The target was the YhcG N-terminal domain-containing protein, possibly a single domain of it.

Target sequence: MTGLNKHIDTFYSKILELLKTAHKTVLQSVNTTMFITYFEIGRLIVEEEQKGEEKAKYGQNLINDLSKRLSDEFGKGFSSTNLKQMRSFYLVYMSIRLNNKIKQLYCHSCECRNPFVYI

Starting nanobody, numbered sequentially rather than by an antibody scheme: QVQLQESGGGLVQAGGSLKLSCTASGLTDNILSMGWFRQIARKKREFVASIAIEDDRTNYLDSVKGRFIISRDDAKNTLYLQMNSLKPEDTAVYYCAAYDIELRPSGITTYRYWGQGTQVTVSS

Folding the sequences together gives this model.
Amino acid sequence: MTGLNKHIDTFYSKILELLKTAHKTVLQSVNTTMFITYFEIGRLIVEEEQKGEEKAKYGQNLINDLSKRLSDEFGKGFSSTNLKQMRSFYLVYMSIRLNNKIKQLYCHSCECRNPFVYI
Amino acid sequence: QVQLQESGGGLVQAGGSLKLSCTASGLTDNILSMGWFRQIARKKREFVASIAIEDDRTNYLDSVKGRFIISRDDAKNTLYLQMNSLKPEDTAVYYCAAYDIELRPSGITTYRYWGQGTQVTVSS
Repeated sequence: MTGLNKHIDTFYSKILELLKTAHKTVLQSVNTTMFITYFEIGRLIVEEEQKGEEKAKYGQNLINDLSKRLSDEFGKGFSSTNLKQMRSFYLVYMSIRLNNKIKQLYCHSCECRNPFVYI
Repeated sequence: QVQLQESGGGLVQAGGSLKLSCTASGLTDNILSMGWFRQIARKKREFVASIAIEDDRTNYLDSVKGRFIISRDDAKNTLYLQMNSLKPEDTAVYYCAAYDIELRPSGITTYRYWGQGTQVTVSS
């Protein structure tokens, strides 16, 4: 291989890696934003359901009407099934949070002055 | 087992105020929110107000917004409804309720626990 070809390949590789890193960062940011948004949609659905008595028809009508409105505005991604999954995601998260499992795990074996969330 | 008991109802003149209390025992880690409903004779119960246990976010029926204030005291396991500027149309039996997270396969969550109600009567 000539020295010119190796130099050009190194130059192209630097540019390609920069673009690949930028693309990955954008995708991660979009995924984080949509994750938070879906959680908040689930919360808003549950809070609206709390304004009715326990009736399956009220909850199902709410999600069906919301699915229609969101699909008309944004297209695919807001089926009744997807909205039910956002609702369930919120409820499962709140069940865990209300049980304080993370606090209890870190307080059980040591002094409980500084609760932590570790990965 | 969750049990709810309302108190503080009574007769009051229009424009007056009442404060309802709901004492709770046996609250579980699955209670997402608490609320007040009311029932006028021969009508379905209607939502009045709710408060989320996690962060005290509140919601109100539009016709009571600005007149009614829901709150709770965690240390006393007590839910309150301060009712101001009462009108004859506020006359009803008021119920305290607790909203349970039920993660059954049906996926339905609900107000599982209800008090027996307290009568509020607003005279003109």

All structures and binding changes were computational predictions, not laboratory measurements.

Predicted binding for the D29F variant was weaker than for the starting design. D29, in CDR1, had only grazed target L98 and N99, and the variant could not be placed on the target with confidence. Such marginal contacts did not explain the drop. The starting sequence remained the working design.

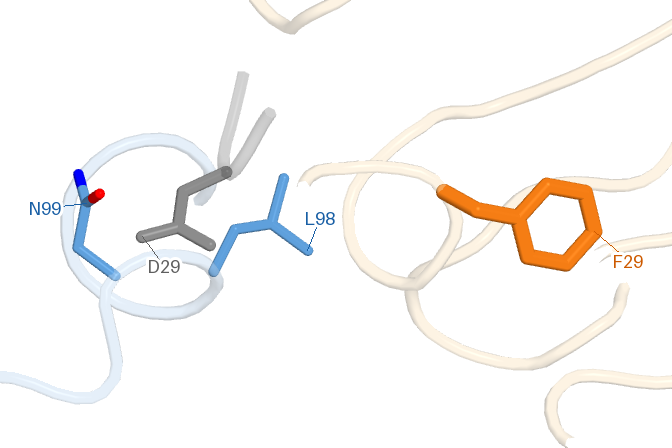
Close-up of D29F near target L98 and N99, with the variant laid onto the earlier pose, the old side chain gray, the new one orange and target residues blue. Only one of the repeated predictions is pictured each time, with dashes for its possible hydrogen bonds; the text follows the consensus of the predictions, so the two can differ.

Once S50T+Y99K+T110A+Y111H was introduced, the nanobody became a weaker binder in the model. In CDR3, Y99 and Y111 had both rested against target Q50, with Y111 also hydrogen bonding to its backbone. Binder S50 and T110 had only brushed target Q50 and E54, respectively. No reliable pose emerged. Replacing both tyrosines may have uncovered Q50, but the mutations could not be judged separately, and none was kept.

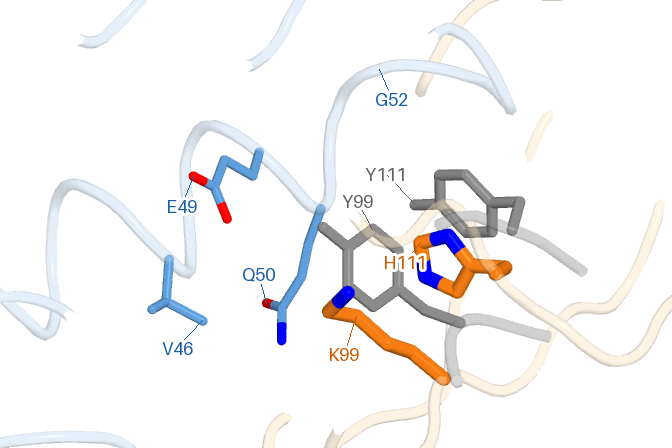
Close-up of Y111H and Y99K with target V46, E49, Q50 and G52.

Following A52R, the nanobody was predicted to bind more strongly. A52, in CDR2, had made no consistent contact, whereas the arginine hydrogen bonded to target Y90 and lay against M94. Its length probably let it offer both a nonpolar stem and a polar tip to that helix. In the framework, K44 gained a salt bridge to target E53 while F37 lost contact with it. This became the working design.

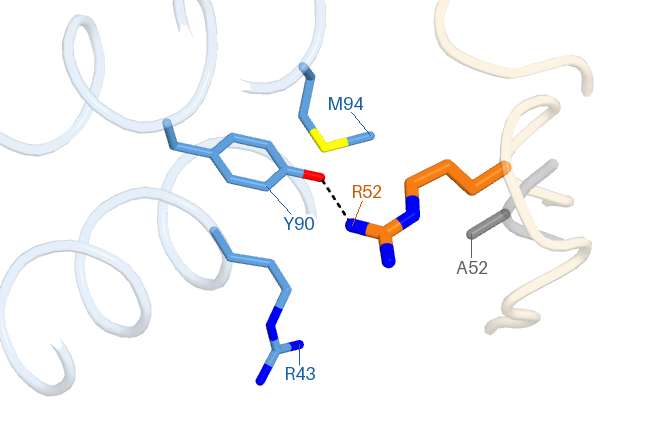
Close-up of A52R with target R43, Y90 and M94.

With L32V+N59K, the nanobody appeared to bind much less tightly in the prediction, and its placement became uncertain. L32, in CDR1, had packed against target M94. N59, in CDR2, had hydrogen bonded to target E47 and touched K51. Valine might have fallen short of M94, and lysine might have been repelled by K51. The pair was discarded.

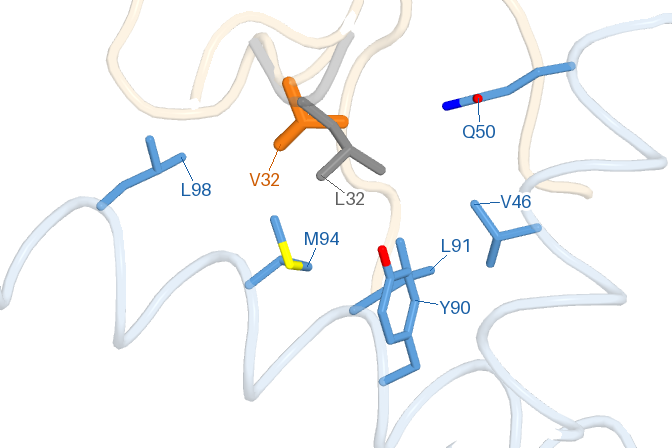
Close-up of L32V with target residues including Y90, L91 and M94.

For R52L, predicted affinity went down. Leucine preserved the packing against target M94 but could not hydrogen bond to Y90, suggesting that the arginine's polar tip had contributed. The framework's salt bridges also rearranged: binder R45 left target E54 and replaced binder K44 at target E53. R52 was retained.

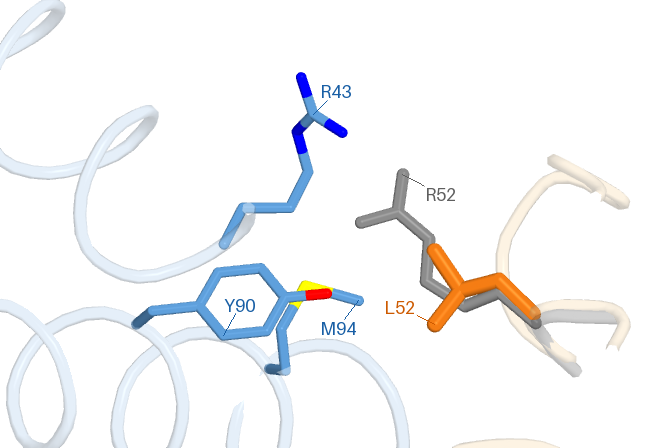
Close-up of R52L with target R43, Y90 and M94.

In silico, the I101E variant's affinity declined sharply relative to the working design. I101, in CDR3, had sat against target L91, M94 and S95, a largely nonpolar helical patch. Burying a carboxylate there would cost it its water without supplying a charged partner, which may explain why no dependable pose was found. Isoleucine stayed.

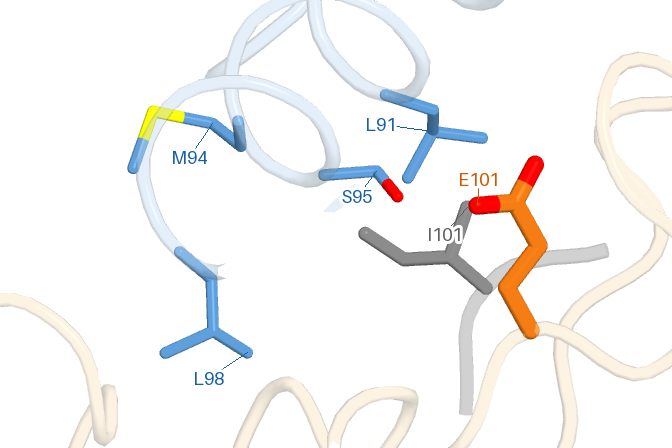
Close-up of I101E with target L91, M94, S95 and L98.

Modelled binding strength for S33R+Y111W was far lower than for the working design. S33, in CDR1, had hydrogen bonded to target Q50, and binder Y111 had packed against the same residue. Both replacements were bulkier and could have crowded the site, but with no trustworthy pose and two simultaneous mutations, the cause remained open. Neither was adopted.

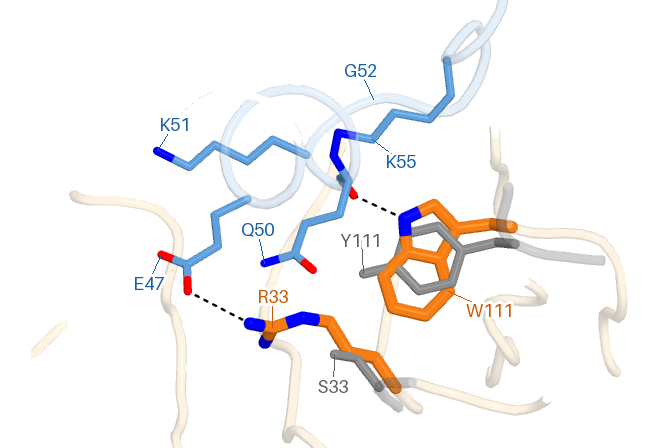
Close-up of S33R and Y111W with target residues including E47, Q50 and K51.

Once R52Y+Y99Q was introduced, the model indicated a much weaker binder, with no well-defined docking. The pair removed both the arginine that reached target Y90 and M94 and the CDR3 ring that covered target Q50. A rigid tyrosine may have been unable to follow the arginine's path, and glutamine offered less packing surface. Either could have mattered, and both were dropped.

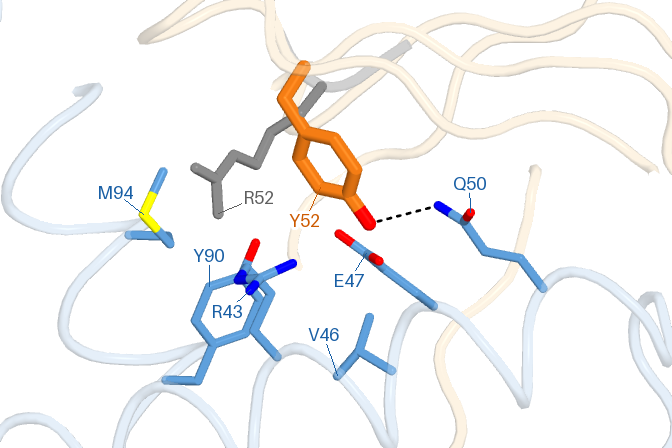
Close-up of R52Y with target residues including R43, Y90 and M94.

Following L32V alone, the nanobody was expected to bind far more weakly. The leucine had contacted target M94, and the valine variant again lacked a credible pose. This mutation was therefore enough for a large loss without N59K, whose own effect remained unknown. The shorter, beta-branched side chain probably fitted the space beside M94 poorly. L32 stayed.

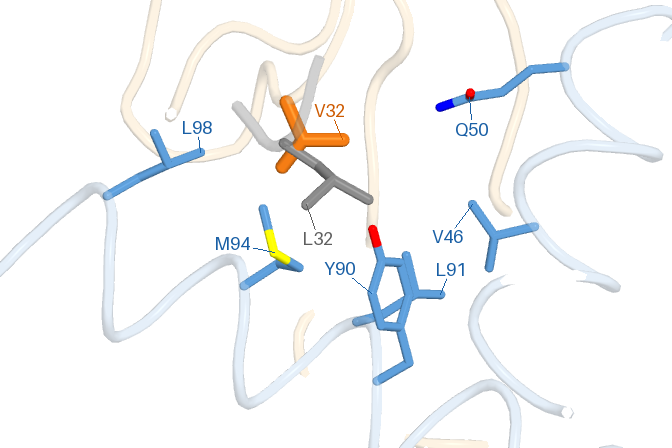
Close-up of L32V with target residues including Y90, L91 and M94.

With I31S+E54V, the nanobody appeared to bind more tightly in the model. Binder position 31 only skimmed target L98 before and after. In CDR2, E54 had touched target M94 and R97 and formed a salt bridge with R97, while valine packed against R97 and L98. Binder I53 also settled against target L98, and F37 regained target E53, although binder K44 and R45 lost salt bridges. Nonpolar packing around L98 may have outweighed the lost charge pairs, but neither mutation was tested alone. Both entered the working design.

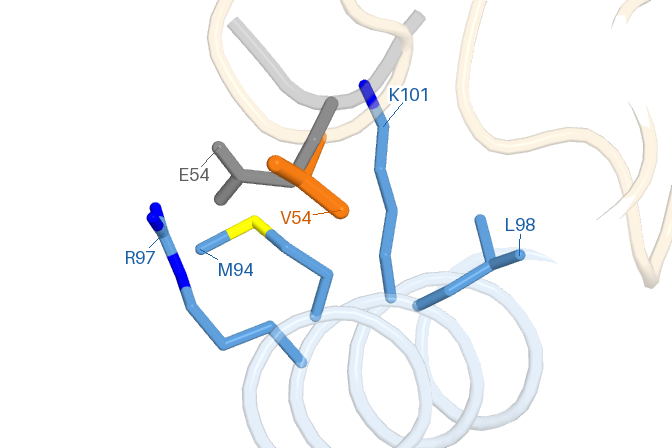
Close-up of E54V with target M94, R97, L98 and K101.

For R57Y, computed affinity fell. R57, in CDR2, had formed a salt bridge with target E47 while lying against the like-charged R43. Tyrosine made only glancing contact with either, although binder Y99 gained a hydrogen bond to target E49. The salt bridge and packing seemed worth more than relief from the repulsion, and R57 was kept.

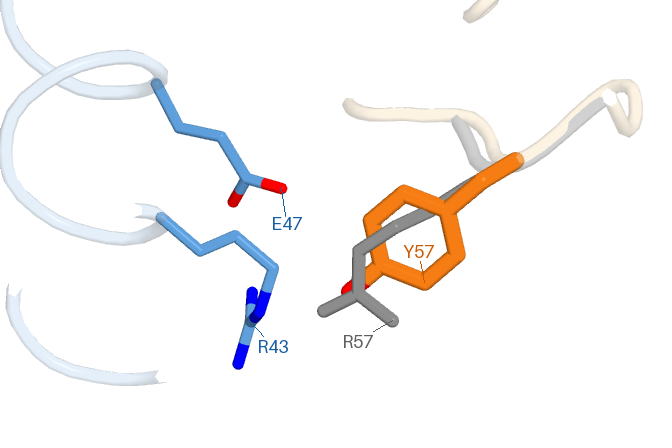
Close-up of R57Y with target R43 and E47.

In silico, the D29F+Y99W+P105S+T109S variant's affinity improved over the working design. Where Y99 had packed against target Q50, the larger tryptophan spanned V46, Q50 and L91, bridging two helices. Binder position 29 traded target I102 for F116, a plausible aromatic partner for phenylalanine. In CDR3, position 105 still had no lasting contact, and S109 only grazed target R87 and L91 where threonine had packed against L91. Binder N59 regained its hydrogen bond to target E47, while R52 moved near the like-charged target R43.

The tryptophan's wider coverage was a plausible explanation but was not isolated. D29F had lowered predicted binding in the starting design, so it either behaved differently here or was offset by the other mutations. All four were carried forward.

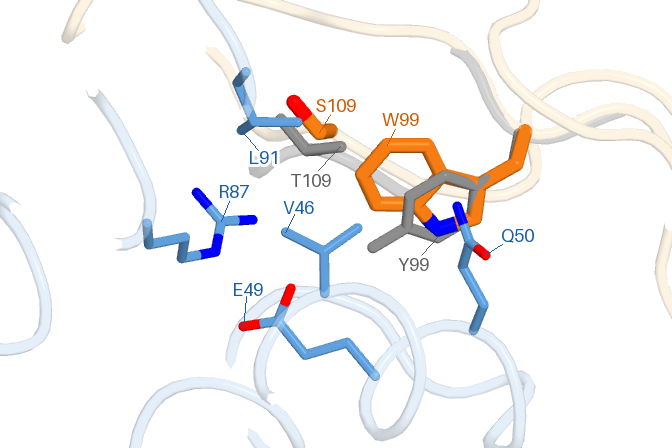
Close-up of Y99W and T109S with target V46, E49, Q50, R87 and L91.

Predicted binding strength for N30K+S33M+V54L+S109G was lower than for the working design. On the binder, K30 remained marginal at target L98, and M33 replaced the serine's hydrogen bond to target Q50 with packing. L54 added target K101 to its contacts, G109 made a backbone hydrogen bond to target K55, and I108 gained packing against target E49, R87 and L91. However, binder I53 lost target L98 and its backbone hydrogen bond to K101, and binder D55 lost its salt bridge to target R97. The new contacts apparently did not repay these losses, and the set was rejected.

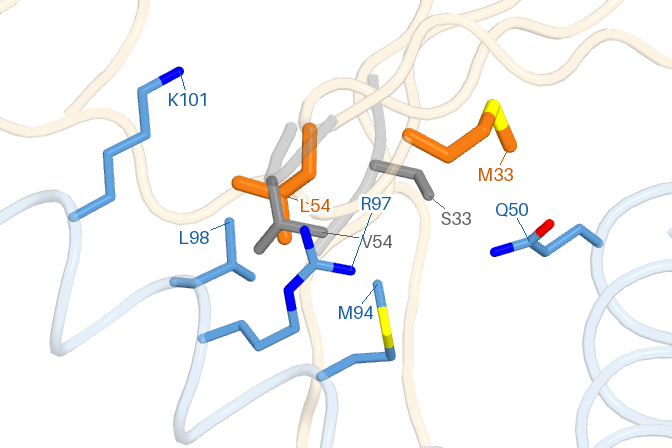
Close-up of V54L and S33M with target Q50, M94, R97, L98 and K101.

Once L32M was introduced, the nanobody became a much weaker binder in the prediction. Methionine did not maintain the contact with target M94, and the pose shifted. Binder S33, F37 and N59 lost their contacts with target Q50, E53 and E47, respectively. Together with L32V, this suggested that the site needed leucine's particular shape as well as its hydrophobicity. L32 was retained.

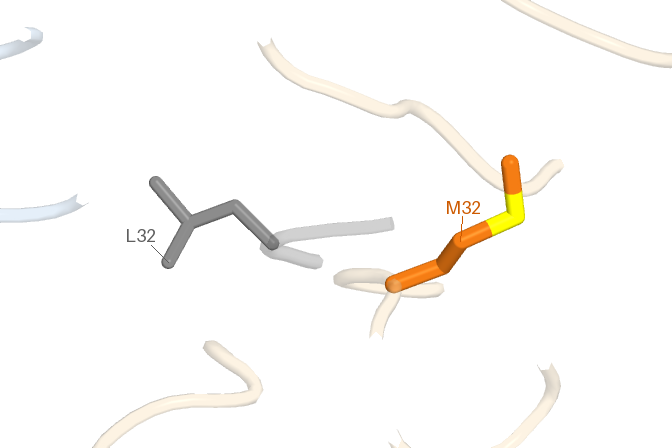
Close-up of L32M, with the previous binder laid onto the new pose and no target residue near enough to be drawn.

Following T28N, the nanobody was predicted to bind about as strongly as before. T28, in CDR1, had just brushed target I102, and asparagine made no persistent contact, as might be expected at the interface rim. Binder R52 moved away from target R43 without evident benefit. The working design was unchanged.

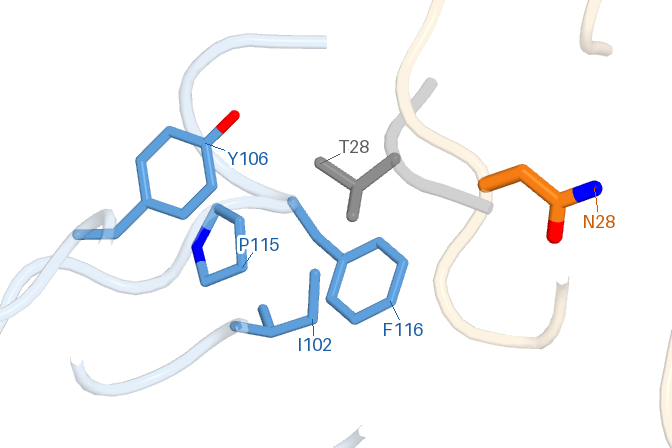
Close-up of T28N with target I102, Y106, P115 and F116.

With R57G, the nanobody appeared to bind less tightly in the model. Glycine gave up the packing against target R43 and the salt bridge to E47. Binder R52 took over that salt bridge but lost its hydrogen bond to target Y90, and framework W114 lost contact with target E53. One arginine seemingly could not serve both E47 and Y90, so R57 stayed.

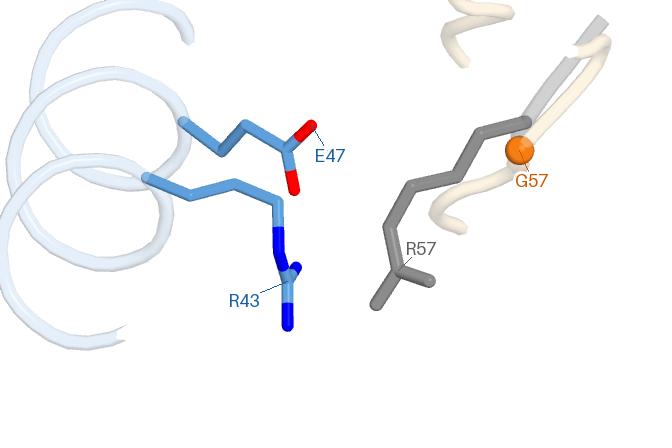
Close-up of R57G with target R43 and E47.

The best design overall carried D29F+I31S+A52R+E54V+Y99W+P105S+T109S. Its predicted binding was far stronger than that of the starting design, although confidence in the modelled interface was only moderate.

Final sequence: QVQLQESGGGLVQAGGSLKLSCTASGLTFNSLSMGWFRQIARKKREFVASIRIVDDRTNYLDSVKGRFIISRDDAKNTLYLQMNSLKPEDTAVYYCAAWDIELRSSGISTYRYWGQGTQVTVSS

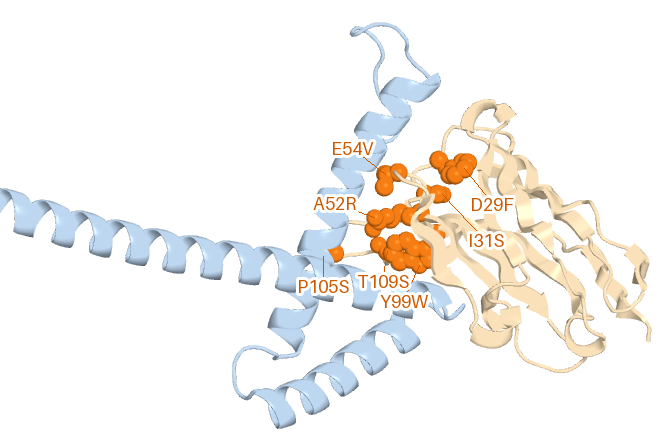
The whole final complex, with the target pale blue, the binder pale orange and side chains that differ from the start shown as orange spheres.

The predictions favored nonpolar coverage of the target helix carrying L91, M94 and L98. The clearest requirements were leucine at binder position 32, against M94, and an uncharged, hydrophobic residue at 101, where isoleucine met L91, M94 and S95. They also favored arginine at binder positions 52 and 57, reaching target Y90 and E47, even with the target's positive R43 nearby.

With support only from combined mutations, the predictions leaned toward tryptophan at binder position 99, valine at 54, and keeping the small, polar S33 and aromatic Y111 around target Q50. At the edges, binder R45, D55 and D74 paired with target E53, R97 and K101, though those positions were never varied. The changes to avoid, by these predictions, were reshaping binder L32, putting an acidic residue at 101, and giving up either CDR2 arginine to relieve a nearby like charge.